# Editing a nanobody against a plant cystatin domain

The target is a cystatin domain-containing protein from Nicotiana attenuata.

Target sequence: MRIARSGTSITGSGMRARLGFDISVHPGASFMASIAQLRSYLKNPKEKQIYTELCNLVIGIFNSQNPKEYEFVEIVKVNASFAAGTWFYFTFQARDTDDAVKIFQALVWDGINGTRKVEFCRLKKFIK

Starting nanobody, numbered sequentially: EVQLQASGGGLVQAGGSLRLSCAASRSLSDFVVMGWYRQAPGKQRELVASIDNEDGTNYPDSVKGRFAISRDNAENTVYLQMNSLKPEDTAVYYCNTLLPNAKRFWGQGTQVTVSS

Folding the sequences together gives this model.
Amino acid sequence: MRIARSGTSITGSGMRARLGFDISVHPGASFMASIAQLRSYLKNPKEKQIYTELCNLVIGIFNSQNPKEYEFVEIVKVNASFAAGTWFYFTFQARDTDDAVKIFQALVWDGINGTRKVEFCRLKKFIK
Amino acid sequence: EVQLQASGGGLVQAGGSLRLSCAASRSLSDFVVMGWYRQAPGKQRELVASIDNEDGTNYPDSVKGRFAISRDNAENTVYLQMNSLKPEDTAVYYCNTLLPNAKRFWGQGTQVTVSS
Repeated sequence: MRIARSGTSITGSGMRARLGFDISVHPGASFMASIAQLRSYLKNPKEKQIYTELCNLVIGIFNSQNPKEYEFVEIVKVNASFAAGTWFYFTFQARDTDDAVKIFQALVWDGINGTRKVEFCRLKKFIK
Repeated sequence: EVQLQASGGGLVQAGGSLRLSCAASRSLSDFVVMGWYRQAPGKQRELVASIDNEDGTNYPDSVKGRFAISRDNAENTVYLQMNSLKPEDTAVYYCNTLLPNAKRFWGQGTQVTVSS
């Protein structure tokens, strides 16, 4: 089991980042015991507000690096890995200036020392 | 709460240079990214330069090689050096910041006019 800190990439390979977005089983069924889907925010407005803030930070950074502007719409899915902070695997919707809604994936570190680091943010490609 | 004071705009002939300044009311180390945007009449506001806390910079193709963003942490000031100015660079220029809580703050605009 690997612990990621302060924007340091997960040791090993990019496979853990891809698996972190693709986990769709109950937490007890996941063999990647360090990564679980979170659903509690669906009934907890304070928790949802925190995740929405993190997604807005992600899209704000993405917009500063790209000519097209996106506005956050809604969270699709949240997976997490807990350590001396939390790695969040956000899947969320954002709208471009042409009113098209796109799906984004982002890996975000939220450290217990207050450090936040966006490791990456990307448009989800259609695979199937 | 962030206050941003942009200055340095004015009239300049095509081919000339200007340096814009954006003074912040707090340490630049508090910001995730700082940027310059511009808006010409009848057009959408567009990014012209950004700089992050690791001095990573981004520019659109329209200004790449002509504009340079930089910062002075001691003066709490972000700069935009604009060289080889063209009439199409005429716009109101705005600086902004993004905080870790995802709030964004804008300075007042400074007019840049490039005569042919």

Every structure and binding outcome here comes from prediction, not measurement.

## 1. M34L+N53S

Does M34L+N53S make a stronger binder, a weaker one, or no change? A far weaker one is predicted. Neither the binder's M34 in CDR1 nor its N53 in CDR2 holds a steady target contact, yet the variant cannot be placed reliably. The contacts do not explain the loss.

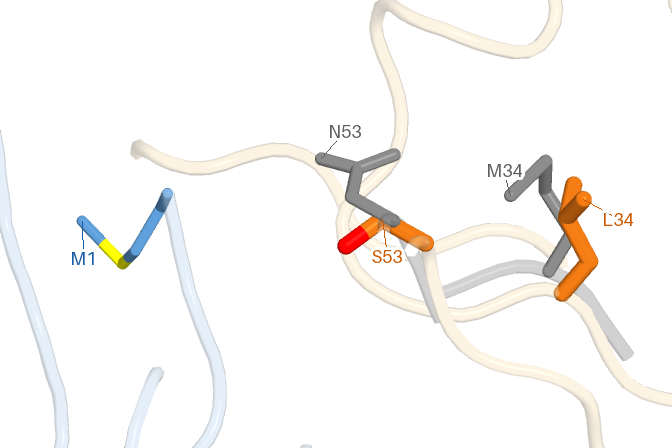
M34L+N53S is shown with target M1, with old side chains gray, new ones orange and the target blue. Here and below, any dashes link polar atoms that lie close in one sampled model; the text counts only contacts that most of the models share.

## 2. N53S+N58Y

Would N53S+N58Y be preferred over the starting design? Yes, it is predicted to bind better. In CDR2, position 53 still makes no steady contact. N58 rests against target Q65, whereas Y58 reaches both Q65 and N66, where a helix gives way to a loop. The broad ring plausibly covers more surface, though the edits are not tested separately. Both carry forward into the running best.

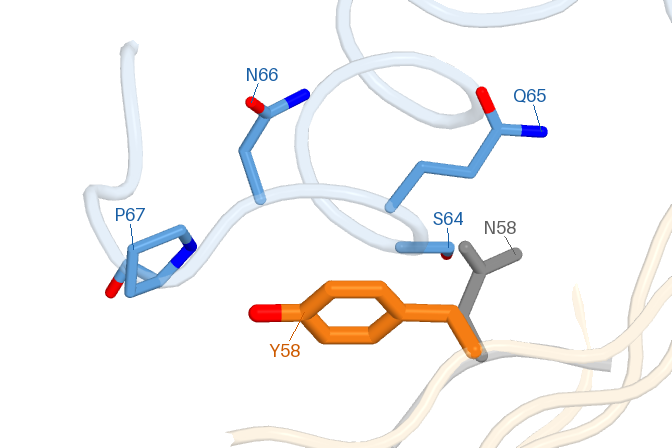
N58Y is shown with target S64, Q65, N66 and P67.

## 3. G56A+R104E

Will the target be bound less tightly after G56A+R104E? Yes, far less tightly, by prediction. The binder's G56 in CDR2 has no steady contact, while R104 in CDR3 hydrogen-bonds to the backbone of target G60. The variant finds no dependable pose. Glutamate cannot donate that bond, and alanine may restrict CDR2, so either could contribute.

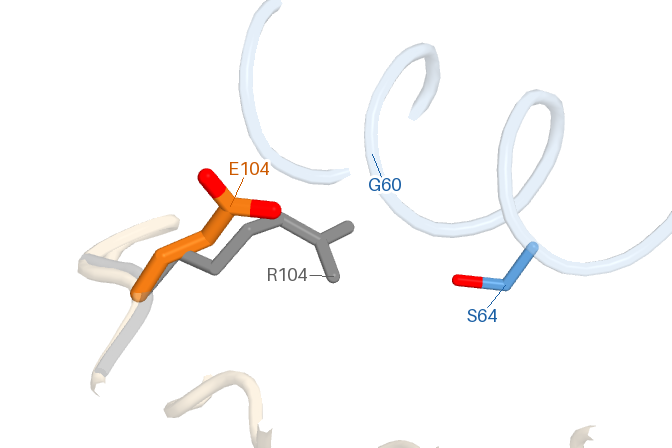
R104E is laid onto the earlier pose beside target G60 and S64.

## 4. Y58I+L98V

Is Y58I+L98V stronger, weaker or unchanged as a binder? It is computed to be much weaker. In the running best, Y58 lies against target Q65 and N66, and L98 in CDR3 against L57, G60 and I61 of the target helix. The variant's placement is uncertain, perhaps because the smaller, beta-branched replacements cannot span those surfaces.

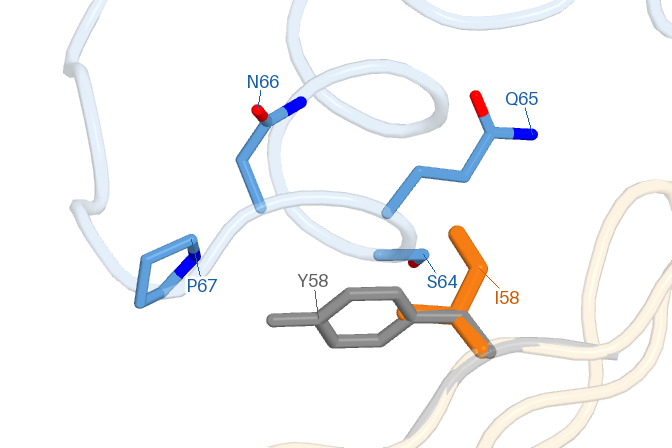
Y58I is laid onto the earlier pose beside target S64 through P67.

## 5. L99A+A102G

Would L99A+A102G engage the target better than the running best? Yes, better binding is predicted. In CDR3, position 99 only grazes target L57, before and after. A102 sits against target N56 and L57, while G102 merely brushes these and E53. Meanwhile, binder R104 trades its hydrogen bond to G60 for a salt bridge with target E69. Smaller residues may let CDR3 settle differently, favoring that charge pair. Both edits carry forward.

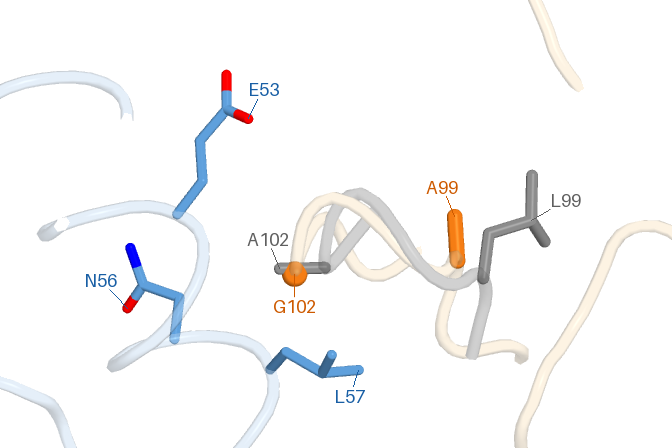
L99A+A102G is shown with target E53, N56 and L57.

## 6. V33L+A99V

Does V33L+A99V loosen the hold on the target? Yes, the predicted hold is far looser. Beforehand, V33 in CDR1 rests on target S64, and A99 skims target L57. Afterward, no trustworthy pose emerges. Leucine may crowd the helix at S64. Size alone is a poor explanation at 99, which previously accommodated leucine.

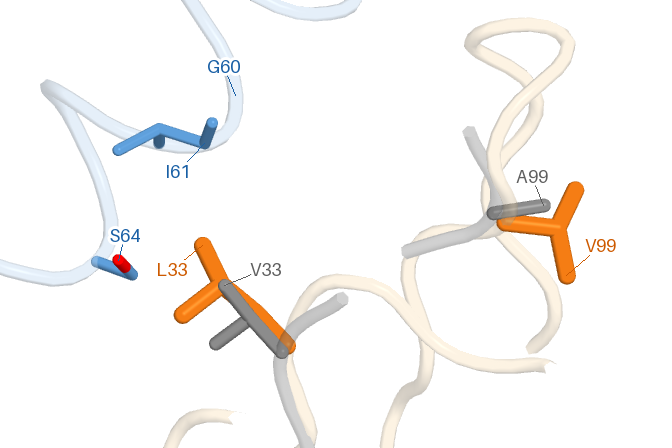
V33L+A99V is overlaid on the earlier pose with target G60, I61 and S64.

## 7. Y58N+G102T

Where does Y58N+G102T belong: stronger, weaker or no change? Its predicted binding is much weaker. The edits remove the ring that meets target Q65 and N66 and add a branched side chain where G102 brushes target E53, N56 and L57. With no reliable pose, lost packing and a cramped CDR3 both remain possible causes.

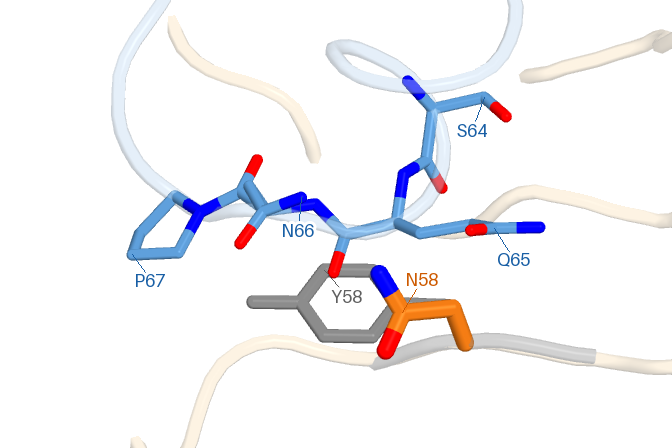
Y58N is overlaid on the earlier pose with target S64 through P67.

## 8. V33I+S50R

Would V33I+S50R be preferred over the running best? No, the running best is expected to bind far better. Binder V33 and S50 both contact target S64, and S50, in CDR2, also hydrogen-bonds to its backbone. The variant has no convincing placement. This close approach probably leaves little room for larger residues, especially arginine.

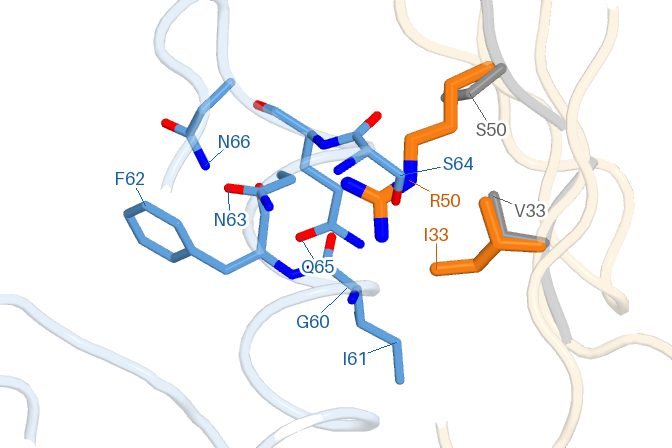
V33I+S50R is laid onto the earlier pose beside target G60 through N66.

## 9. Y58N+A99S

Will the target be held less tightly after Y58N+A99S? Yes, the predicted loss is large. The binder again gives up its ring against target Q65 and N66, now also placing a hydroxyl where A99 grazes the nonpolar target L57. No secure pose results. Two losses sharing Y58N suggest that the tyrosine matters, although neither isolates it.

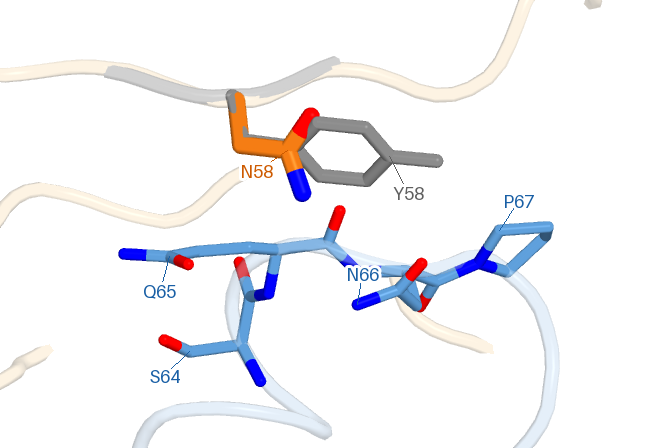
Y58N is shown on the earlier pose near target S64, Q65, N66 and P67.

## 10. L98F+N101R

Does L98F+N101R strengthen binding, weaken it or leave it alone? It greatly weakens modelled binding. In CDR3, L98 fits against target G60 and I61, while N101 lightly touches target E53 and R116. The variant cannot be positioned with confidence. A rigid ring may fit the helix poorly, and arginine could be repelled by R116 despite the nearby E53.

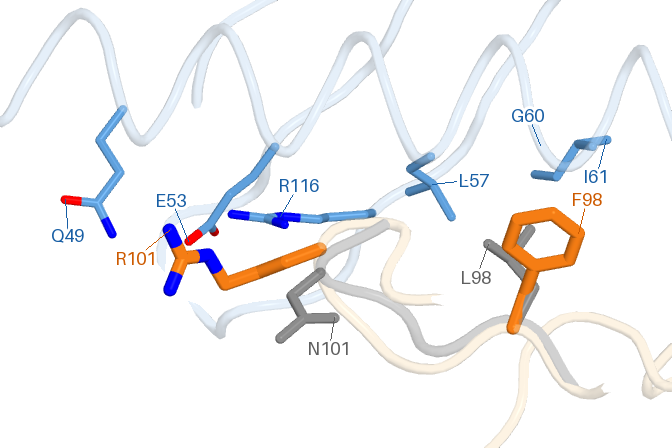
L98F+N101R is overlaid on the earlier pose with target residues including E53, G60, I61 and R116.

## 11. Y58H+L98W

Is Y58H+L98W a better choice for engaging the target? No, the prediction strongly favors the running best. There, Y58 covers target Q65 and N66, and L98 covers target G60 and I61; the variant's contacts are uncertain. Histidine offers a smaller, more polar ring, and tryptophan may be too bulky where leucine nestles against the target's glycine.

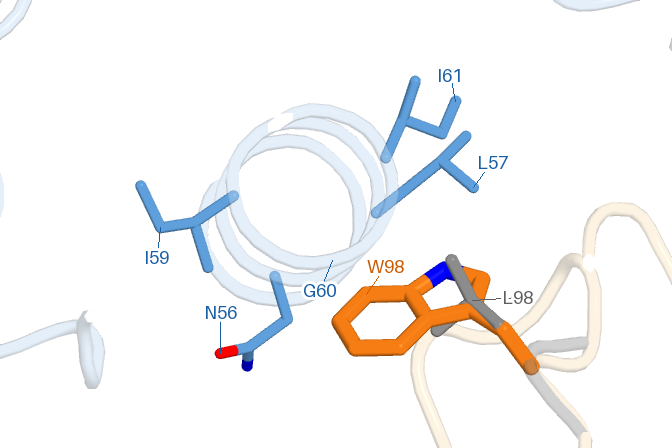
L98W is laid onto the earlier pose beside target N56, L57, I59, G60 and I61.

## 12. L98V+A99N

Is binding less tight after L98V+A99N? Yes, it is computed to be far less tight. Where L98 presses against target G60 and I61, V98 only grazes G60. N99, like A99, skims target L57. Binder N101 gains a hydrogen bond to target R116, which apparently does not compensate. Valine seems too short to preserve the packing.

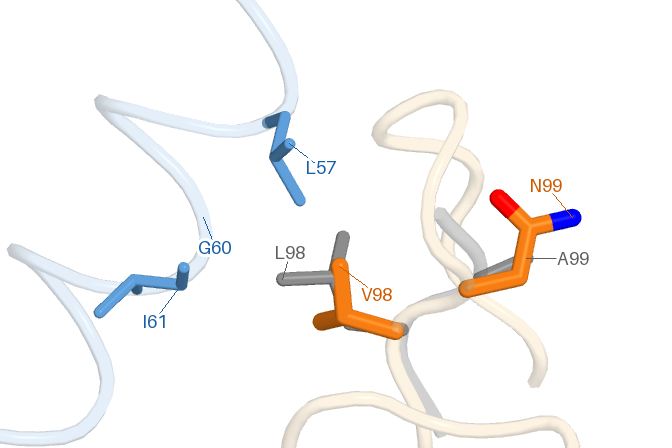
L98V+A99N is shown with target L57, G60 and I61.

## 13. V33E+N101R

Is V33E+N101R a stronger binder, a weaker one or the same? A much weaker one is expected. Before the edits, V33 lies against target S64, and N101 brushes target E53 and R116. Afterward, the pose is unreliable. Burying glutamate's charge beside S64 could be costly, but N101R may share the blame.

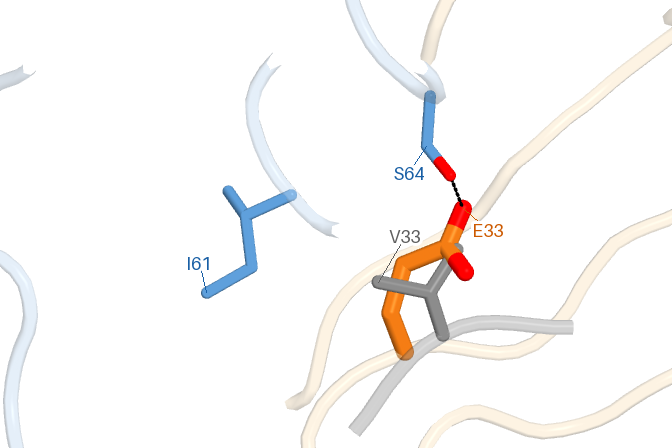
V33E is shown with target I61 and S64.

## 14. S50R+Y58E

Would S50R+Y58E be favored over the running best? No, it is predicted to bind far worse. The edits replace the serine bonded to target S64 and the ring against target Q65 and N66, and no credible pose remains. Two charged side chains may be poorly suited to this uncharged stretch.

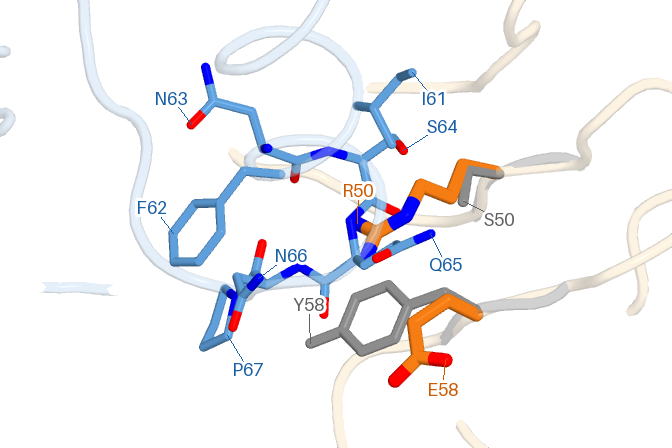
S50R+Y58E is overlaid on the earlier pose with target I61 through P67.

## 15. V32S+Y58F

Will the target be bound less tightly after V32S+Y58F? Yes, predicted binding is weaker. V32 in CDR1 rests against target L57, which S32 hardly reaches. F58 keeps tyrosine's contacts with target Q65 and N66. Lost hydrophobic packing at 32 is the likelier cause, though the missing tyrosine hydroxyl could matter too.

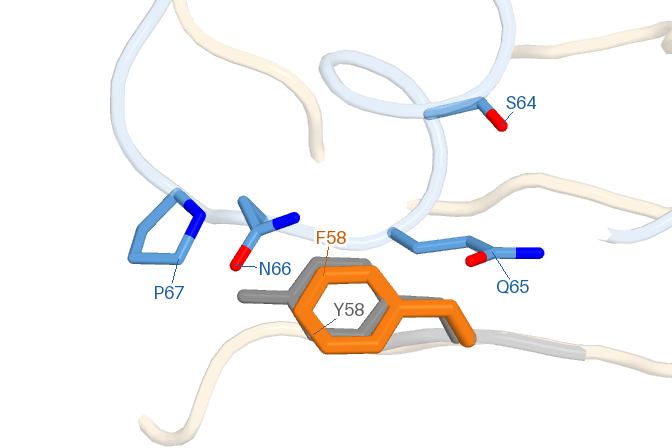
Y58F is shown with target S64, Q65, N66 and P67.

## What the predictions favor

The overall best is variant 5, carrying N53S+N58Y+L99A+A102G. It is predicted to bind far better than the start, with moderate confidence in its modelled interface.

Final sequence: EVQLQASGGGLVQAGGSLRLSCAASRSLSDFVVMGWYRQAPGKQRELVASIDSEDGTYYPDSVKGRFAISRDNAENTVYLQMNSLKPEDTAVYYCNTLAPNGKRFWGQGTQVTVSS

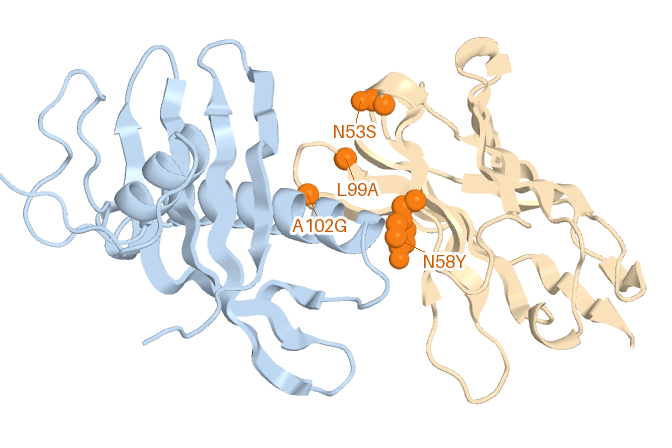
The final complex shows the target in pale blue and the binder in pale orange, with side chains changed from the start as orange spheres.

The predictions favor a binder fitted closely along the target helix around L57 to Q65. Medium-sized nonpolar side chains supply much of the packing: binder V32 on target L57, L98 on G60 and I61, and V33 and framework L47 on S64. A small hydrogen-bonding residue at binder 50 suits the S64 backbone, and an aromatic ring at 58, tyrosine in the best design, covers Q65 and N66.

Around this patch, the backbone of binder P100 hydrogen-bonds to target R116, positively charged R104 pairs with target E69, and framework Q44 touches target T97. Small residues at binder 99 and 102 are favored as a pair.

The predictions disfavor variants with larger or charged residues at 33 and 50, shorter or aromatic ones at 98, serine at 32, arginine at 101, or reversed charge at 104. Because every variant pairs two edits, these preferences for single positions remain inferences.